Mutations in a nanobody designed against 3-hydroxybutyryl-CoA dehydrogenase

The target was 3-hydroxybutyryl-CoA dehydrogenase from Geobacillus, and the sequence used may represent only one domain. The site comprised helical surfaces and a neighboring strand and loop. All structures, and all gains, losses and neutral effects, were estimated by computation rather than measured.

Target sequence: MAETIAVIGAGVMGSGIAQTAAMAGKTVHFYDVSETALQNGLASVEKSLRRFVKAGQLSEQEAEAALGRIRPATGSARRSFCASSLKPGI

Starting nanobody sequence: EVQLVESGGGLVQTGDSLRLSCAASGSIFGAEYMAWFRQAPGKQRELVARVYSDGFTYYADFAKVRFTISRDTAKQTVYLQMSSLRPEDTAVYYCAVILNPPLYWGQGTQVTVSS

This is the structural model for those sequences.
């Protein structure tokens, strides 16, 4: 059962939550007002998933699929869509 | 079924610019992102850039200054504009699309940068 969650804030905790949820098969709307924060958060997730791949704990296909489930959004471009699809309190 | 076809590769000299194109046959509506990857001989495939459905872009560190990813949604096409090319940019460049079935890859287009 595919589930969609929102992660508000792309700091250390938000990036970790986004990664964990995406690895579990959830679609993650990964939001921050700062594009720089989103870029840094995505880079952190990618580095973490690459380490899992190097360790043999994750295939390259699984890592890219997880990254594809993380949908970054800044400003107003995705606000309406995220509000209509998201579950509170994750 | 989705097929991706890359074009625009070739042999160029250091400092040249090159624009790669990737067109999808078959519907990619709902795709999370389109992306470019590259693989140099004997190396692992690595991300170059992603463009998301709302236009958000993400670049690997080596690409941030010299490369630009863009898309034309109506044509289902993604582009990679490469400038200031260097011999280390020599690789097969692959287009990719992620959707709620699996990741799709193109066959690749060769880019060779000579001194």
């Amino acid at each position: 059962m595919a589930e969609t969650i929102a992660v508000i804030g792309a700091g250390v905790m938000g990036s970790g939550i986004a990664q964990t949820a995406a690895m579990a098969g959830k679609t993650v709307h990964f939001y921050d007002v700062s594009e720089t924060a989103l870029q840094n958060g995505l880079a952190s997730v990618e580095k973490s998933l690459r380490r899992f791949v190097k360790a043999g704990q994750l295939s390259e296909q699984e890592a890219e699929a997880a990254l594809g489930r993380i949908r970054p959004a800044t400003g107003s471009a995705r606000r309406s869509f995220c509000a209509s699809s998201l579950k509170p309190g994750i | 079924e989705v097929q991706l076809v890359e074009s625009g590769g070739g042999l160029v000299q250091t400092g040249d610019s090159l624009r790669l194109s990737c067109a999808a046959s078959g519907s990619i509506f709902g795709a999370e992102y389109m992306a470019w990857f590259r693989q140099a001989p004997g190396k692992q495939r690595e991300l170059v850039a992603r463009v998301y459905s709302d236009g958000f872009t993400y670049y690997a560190d080596f690409a941030k200054v010299r490369f630009t990813i863009s898309r034309d949604t109506a044509k289902q096409t993604v582009y990679l504009q490469m400038s200031s090319l260097r011999p280390e940019d020599t690789a097969v460049y692959y287009c990719a699309v992620i959707l709620n079935p699996p990741l799709y890859w193109g066959q690749g287009t060769q880019v060779t940068v000579s001194s």

Residues were numbered sequentially along each chain, without an antibody numbering scheme. In the starting model, the binder's CDR2 lay against target residues from Glu35 to Glu46 and reached Glu64, Leu67 and Pro72. CDR1 met target Glu64, Gly68 and Arg71, while CDR3 and the framework met Glu60, Gln61 and Glu64. Each round mutated the best binder so far, termed the parent, and was compared with it.

Round 1. For p.Asp54Glu in CDR2, tighter binding was computed. Asp54 had only grazed target Pro72, whereas Glu54 formed a salt bridge with target Arg71, probably because the extra methylene brought its carboxylate within reach. Binder Ser53 also gained a hydrogen bond to Arg71, and binder Asn100 packed against target Ala65 and hydrogen-bonded to its backbone. The variant became the parent.

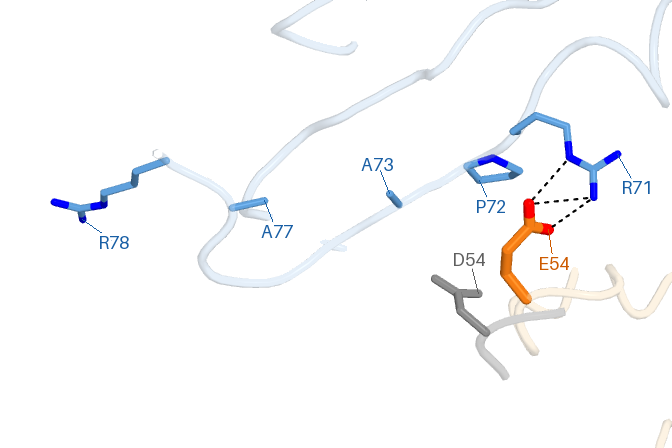
The p.Asp54Glu mutation near target Arg71 and Pro72, with the old side chain in gray, the new one in orange and target residues in blue. Each close-up shows one of several predicted models, with close polar atoms joined by dashes; the text follows the consensus of the predictions, so the two can differ.

Round 2. The CDR1 variant p.Glu32Lys was predicted to bind better than the parent. Lys32 still packed against target Gly68 and Arg71, but the salt bridge to Arg71 gave way to a hydrogen bond from the binder backbone. Binder Asn100 lost its hold on target Ala65. These contacts did not readily explain the gain, although Glu54 may have made a second acidic partner for Arg71 dispensable. The mutation was kept.

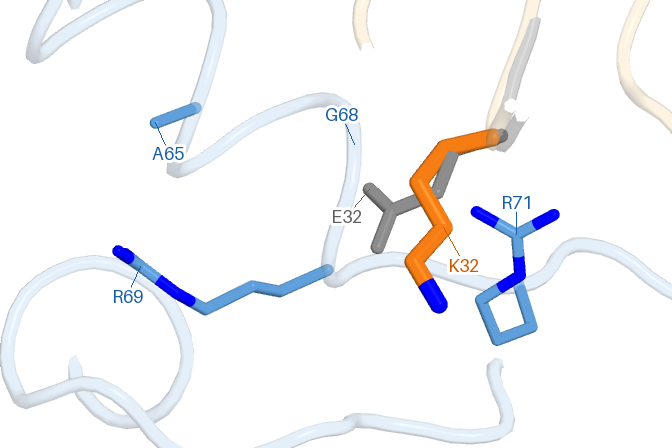
The p.Glu32Lys mutation beside target Gly68 and Arg71.

Round 3. With p.Tyr58Trp in CDR2, the complex was predicted to form far less readily. Tyr58 had rested on target Leu42 and Ala43. Trp58 retained both contacts, added packing against Gln39 and Glu46, and hydrogen-bonded to the Gln39 backbone. The added contacts did not account for the loss, but the larger ring may have been hard to accommodate against this helix. Tyr58 was retained.

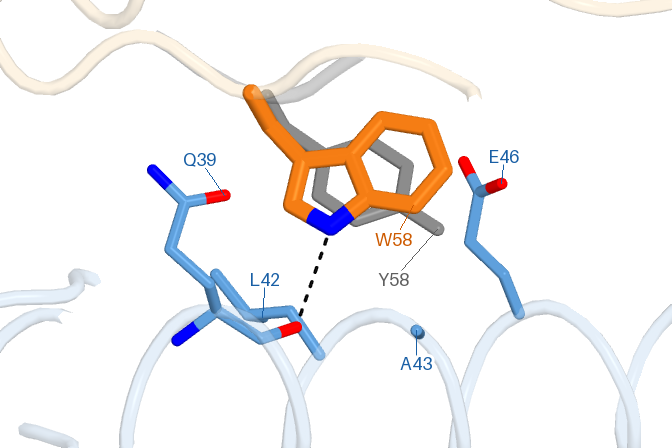
The p.Tyr58Trp mutation with target Gln39, Leu42, Ala43 and Glu46.

Round 4. Combining p.Tyr33Glu in CDR1 with p.Tyr58Leu greatly worsened predicted affinity, and no reliable binding pose emerged. In the parent, Tyr33 had hydrogen-bonded to the side chain and backbone of target Glu64 and packed against Glu64, Leu67 and Gly68. A glutamate there could have repelled Glu64, while Leu58 offered no flat ring to target Leu42 and Ala43. The two effects could not be separated, and both mutations were discarded.

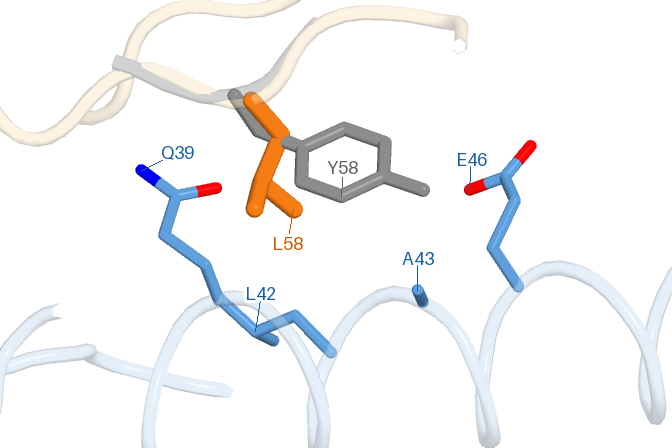
The p.Tyr58Leu mutation, overlaid on the parent's pose, near target Leu42 and Ala43.

Round 5. When p.Tyr52Ser and p.Tyr58Asn were modeled together in CDR2, the complex was strongly destabilized. The variant could not be placed confidently on the target. Small polar residues had replaced the rings covering target Pro72 (Tyr52) and Leu42 and Ala43 (Tyr58), so lost nonpolar packing was a plausible cause, though neither mutation could be blamed individually. The parent was unchanged.

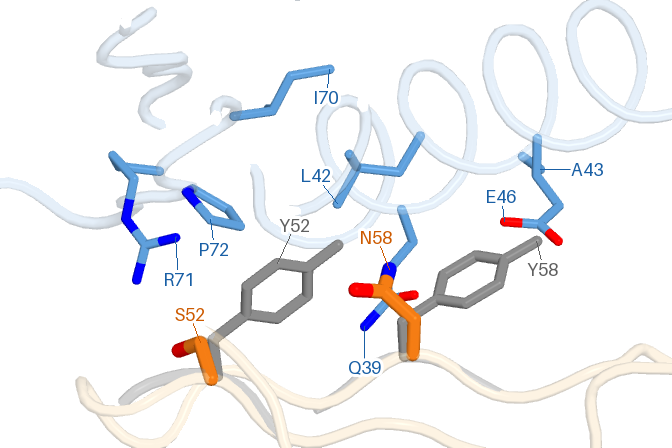
The p.Tyr52Ser and p.Tyr58Asn mutations, overlaid on the parent's pose, near target Leu42, Ala43 and Pro72.

Round 6. In the model, p.Tyr33Arg left the binder much worse at binding the target. Arg33 formed a salt bridge with target Glu64 and kept the hydrogen bond to its backbone and the contact with Leu67, but no longer packed against Glu64 or Gly68. Binder Lys32 lost its contacts with target Gly68 and Arg71. New contacts arose elsewhere, from binder Leu47 to target Arg50 and from binder Arg50 and Tyr52 to target Glu46. The ring had apparently seated CDR1 in a way that a charge pair could not, and Tyr33 was retained.

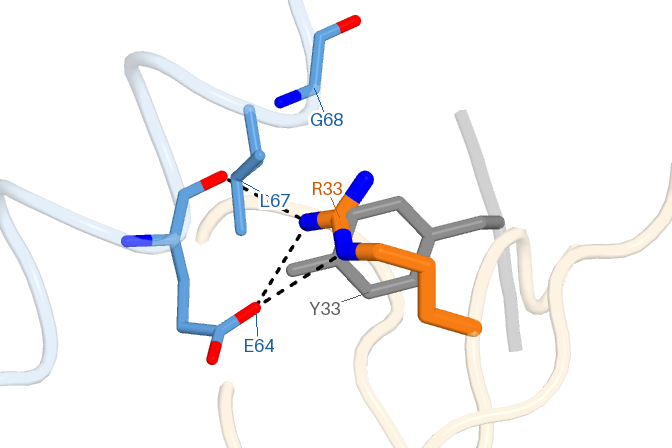
The p.Tyr33Arg mutation with target Glu64, Leu67 and Gly68.

Round 7. Much weaker binding was computed for p.Arg50Tyr in CDR2, which yielded no dependable pose. Binder Arg50 had formed salt bridges with both target Glu46 and Glu64 and packed against Leu67, despite lying near the target's own Arg50. A neutral tyrosine could not pair with those acids in the same way, which probably removed an anchor. The mutation was rejected.

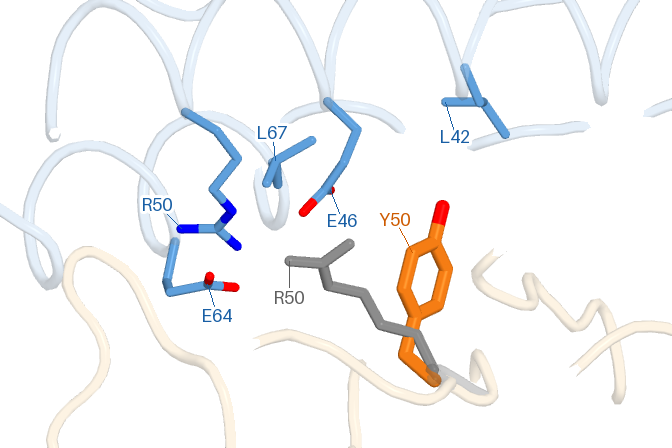
The p.Arg50Tyr mutation, overlaid on the parent's pose, near target Glu46, Arg50, Glu64 and Leu67.

Round 8. The variant carrying p.Phe56Tyr in CDR2 and p.Asn100Asp in CDR3 was judged a better binder than the parent in the model. Tyr56 preserved packing against target Leu38, Gln39, Leu42 and Pro72, exchanged Thr74 for Glu35, and added hydrogen bonds to Glu35 and Gln39, as its hydroxyl allowed. Asn100 had lacked a stable contact, whereas Asp100 packed against target Arg69 and formed a salt bridge with it. Either mutation could have supplied the gain, and both were carried forward.

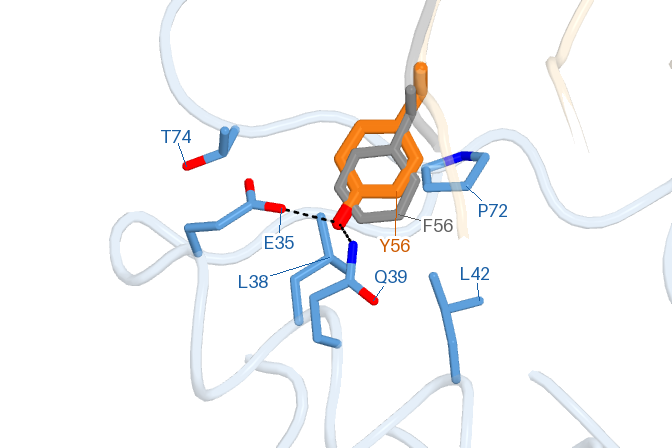
The p.Phe56Tyr mutation among target Glu35, Leu38, Gln39, Leu42 and Pro72.

Round 9. With p.Tyr52Trp, the complex was predicted to form about as readily as before. Trp52 packed against target Pro72, as tyrosine had, and added a hydrogen bond to the backbone of target Ile70. The edge of this strand seemed to accept either ring, and the extra bond brought no clear benefit. The parent kept Tyr52.

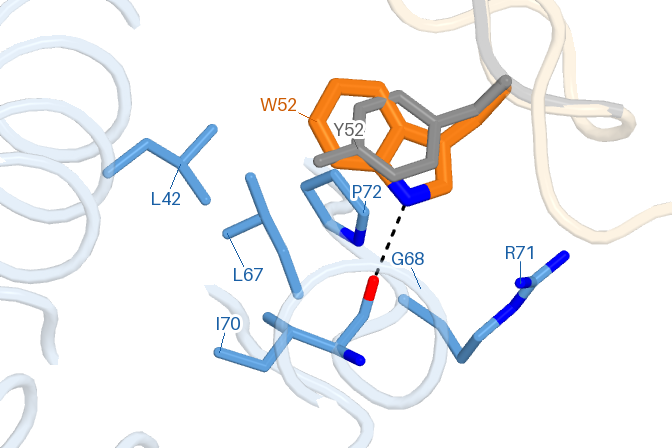
The p.Tyr52Trp mutation beside target Ile70, Arg71 and Pro72.

Round 10. Introducing p.Ile98Lys in CDR3 sharply worsened predicted affinity, and the binder's placement became uncertain. Ile98 had packed against target Glu64 and Ala65. Although lysine might have paired with the glutamate, the result suggested that this spot needed a compact nonpolar side chain more than another charge. Ile98 was retained.

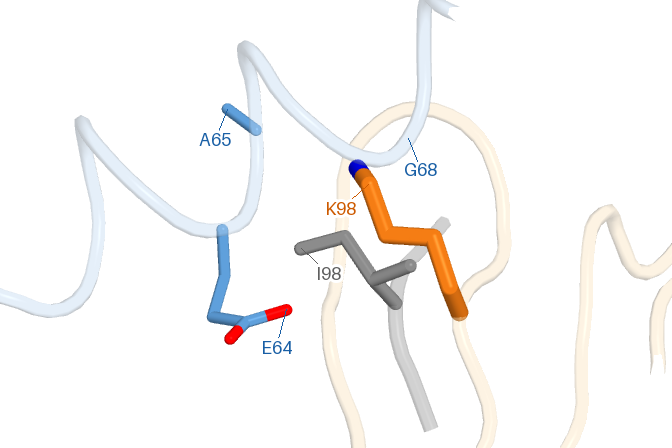
The p.Ile98Lys mutation near target Glu64, Ala65 and Gly68.

Round 11. When p.Thr57Ile in CDR2 was modeled, the stability of the complex was essentially unaffected. Both residues hydrogen-bonded to target Gln39 through their own backbone, which probably made the side-chain exchange unimportant. The mutation was not adopted.

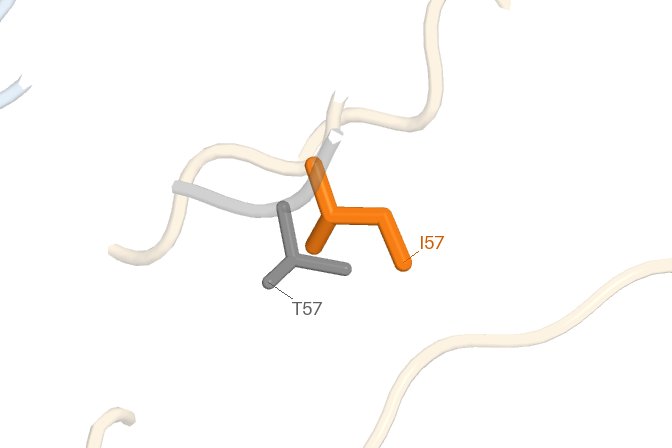
The p.Thr57Ile mutation, with no target residue close enough to be drawn.

Round 12. In the model, p.Tyr58Phe left the binder no better or worse at binding. Phe58 packed against target Leu42 and Ala43 as tyrosine had, and the only other change placed binder Arg50 near the like-charged target Arg50. Together with round 3, this suggested that ring size mattered here and the hydroxyl did not. Tyr58 stayed in the parent.

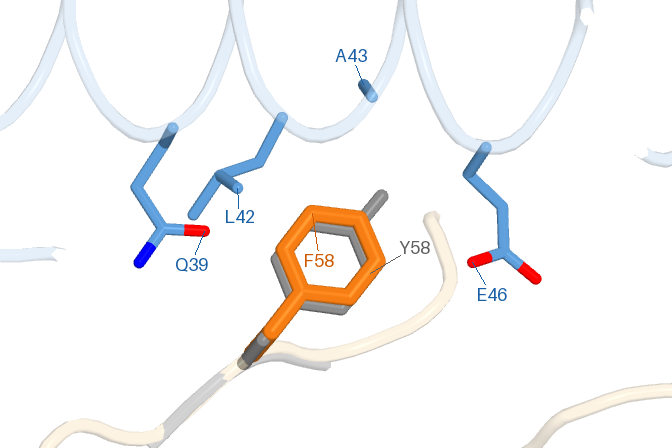
The p.Tyr58Phe mutation with target Gln39, Leu42, Ala43 and Glu46.

Round 13. For p.Arg50Trp, far weaker binding was computed, and no credible pose was found. Like tyrosine, tryptophan offered nonpolar surface for target Leu67 but no charge to sustain the salt bridges with Glu46 and Glu64. Its bulk may have added to the penalty. The mutation was discarded.

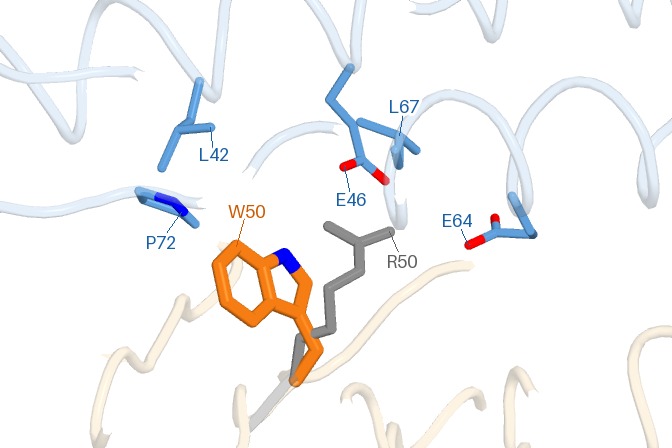
The p.Arg50Trp mutation, overlaid on the parent's pose, near target Glu46, Glu64 and Leu67.

Round 14. The variant combining p.Tyr52Trp with p.Pro102Ser in CDR3 was predicted to bind better than the parent. Trp52 again packed against target Pro72 and hydrogen-bonded to the Ile70 backbone. Ser102, like proline, only brushed target Gln61, but neighboring Leu103 gained packing against target Glu60 and a backbone hydrogen bond to Gln61. Binder Phe37 lost contact with target Glu64, and binder Lys32 lost its hydrogen bond to target Arg71, whose like charge now lay close by. Because Trp52 alone had been neutral on this parent, the gain appeared to require Ser102, alone or with Trp52. Removing proline may have let CDR3 settle against the helix. Both mutations were kept.

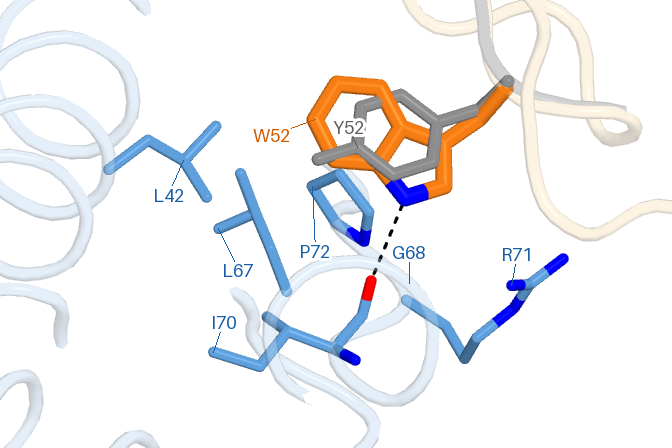
The p.Tyr52Trp mutation with target Leu67, Ile70, Arg71 and Pro72.

Round 15. With p.Thr57Ile on the new parent, the complex was predicted to form about as readily. The backbone hydrogen bond to target Gln39 persisted, and although binder Tyr56 stopped packing against Gln39, this carried no evident cost. Thr57 was retained.

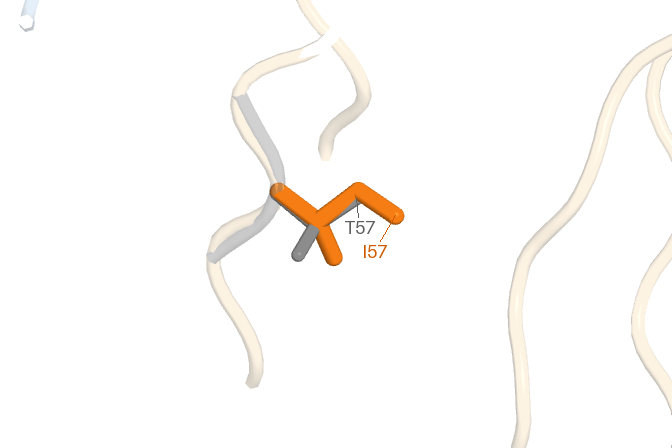
The p.Thr57Ile mutation, with no target residue near enough to appear.

Round 16. Pairing p.Arg50Asn with p.Thr57Tyr greatly worsened predicted affinity and left no trustworthy pose. Asparagine lacked the reach and charge with which binder Arg50 had bridged target Glu46 and Glu64. Given rounds 7 and 13, this was the likelier cause, although Tyr57 was not tested alone and could have disturbed the backbone bond to target Gln39. Neither mutation was kept.

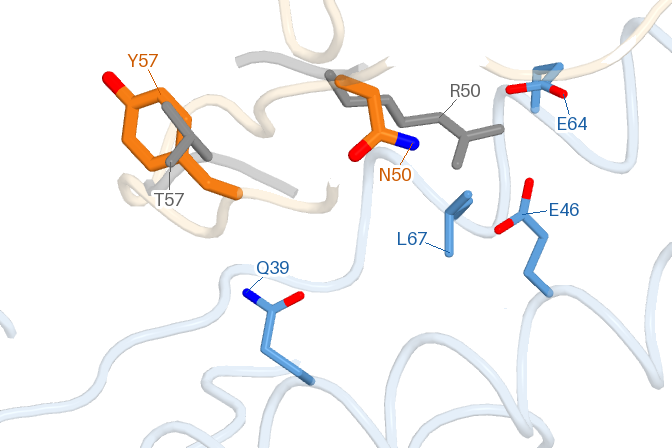
The p.Arg50Asn and p.Thr57Tyr mutations, overlaid on the parent's pose, near target Gln39, Glu46, Glu64 and Leu67.

Round 17. When p.Tyr59Phe in CDR2 was modeled, the complex was about as stable as before. Both rings made only marginal contact with target Gln39, so the hydroxyl seemed to contribute little. The parent was unchanged.

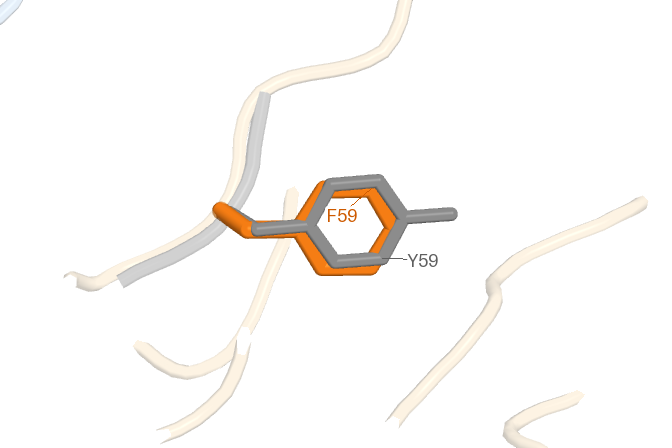
The p.Tyr59Phe mutation, with no target residue within drawing range.

The best design was that of round 14, carrying p.Glu32Lys, p.Tyr52Trp, p.Asp54Glu, p.Phe56Tyr, p.Asn100Asp and p.Pro102Ser. It was predicted to bind far better than the starting nanobody, and its interface was modeled with confidence.

Final nanobody sequence: EVQLVESGGGLVQTGDSLRLSCAASGSIFGAKYMAWFRQAPGKQRELVARVWSEGYTYYADFAKVRFTISRDTAKQTVYLQMSSLRPEDTAVYYCAVILDPSLYWGQGTQVTVSS

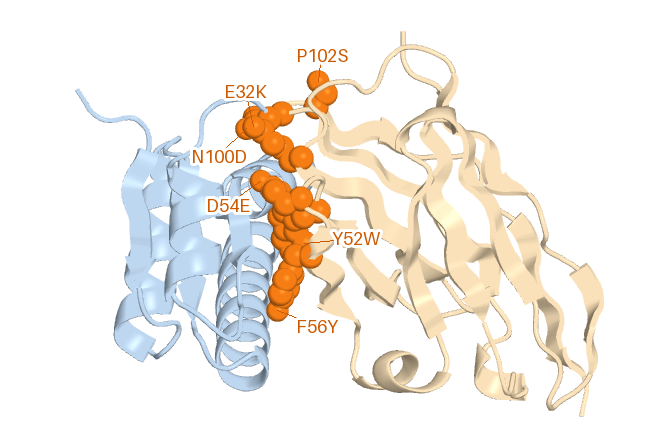
The final complex, with the target in pale blue, the binder in pale orange and the side chains that differ from the start as orange spheres.

Overall, the predictions favored a binder that matched the target's charges while covering its nonpolar patches. They favored arginine at binder position 50, between target Glu46 and Glu64, and glutamate at 54, facing target Arg71. Aspartate at 100, facing target Arg69, was favored jointly with tyrosine at 56, which covered target Leu38, Leu42 and Pro72 and hydrogen-bonded to Glu35 and Gln39. Binder Arg45 paired with target Glu60 and binder Leu103 packed nearby, but neither was varied.

For packing, the predictions favored tyrosine at 33 and isoleucine at 98 against the target helix bearing Glu64, tyrosine or phenylalanine at 58 against target Leu42 and Ala43, and tyrosine or tryptophan at 52 against target Pro72. Lysine was preferred to glutamate at 32, and serine to proline at 102 when Trp52 was present. Positions 57 and 59 tolerated isoleucine and phenylalanine, respectively. The predictions argued against removing the charge at 50, enlarging 58 to tryptophan, or trading the packing residues at 33 and 98 for charged ones, even beside an oppositely charged target residue.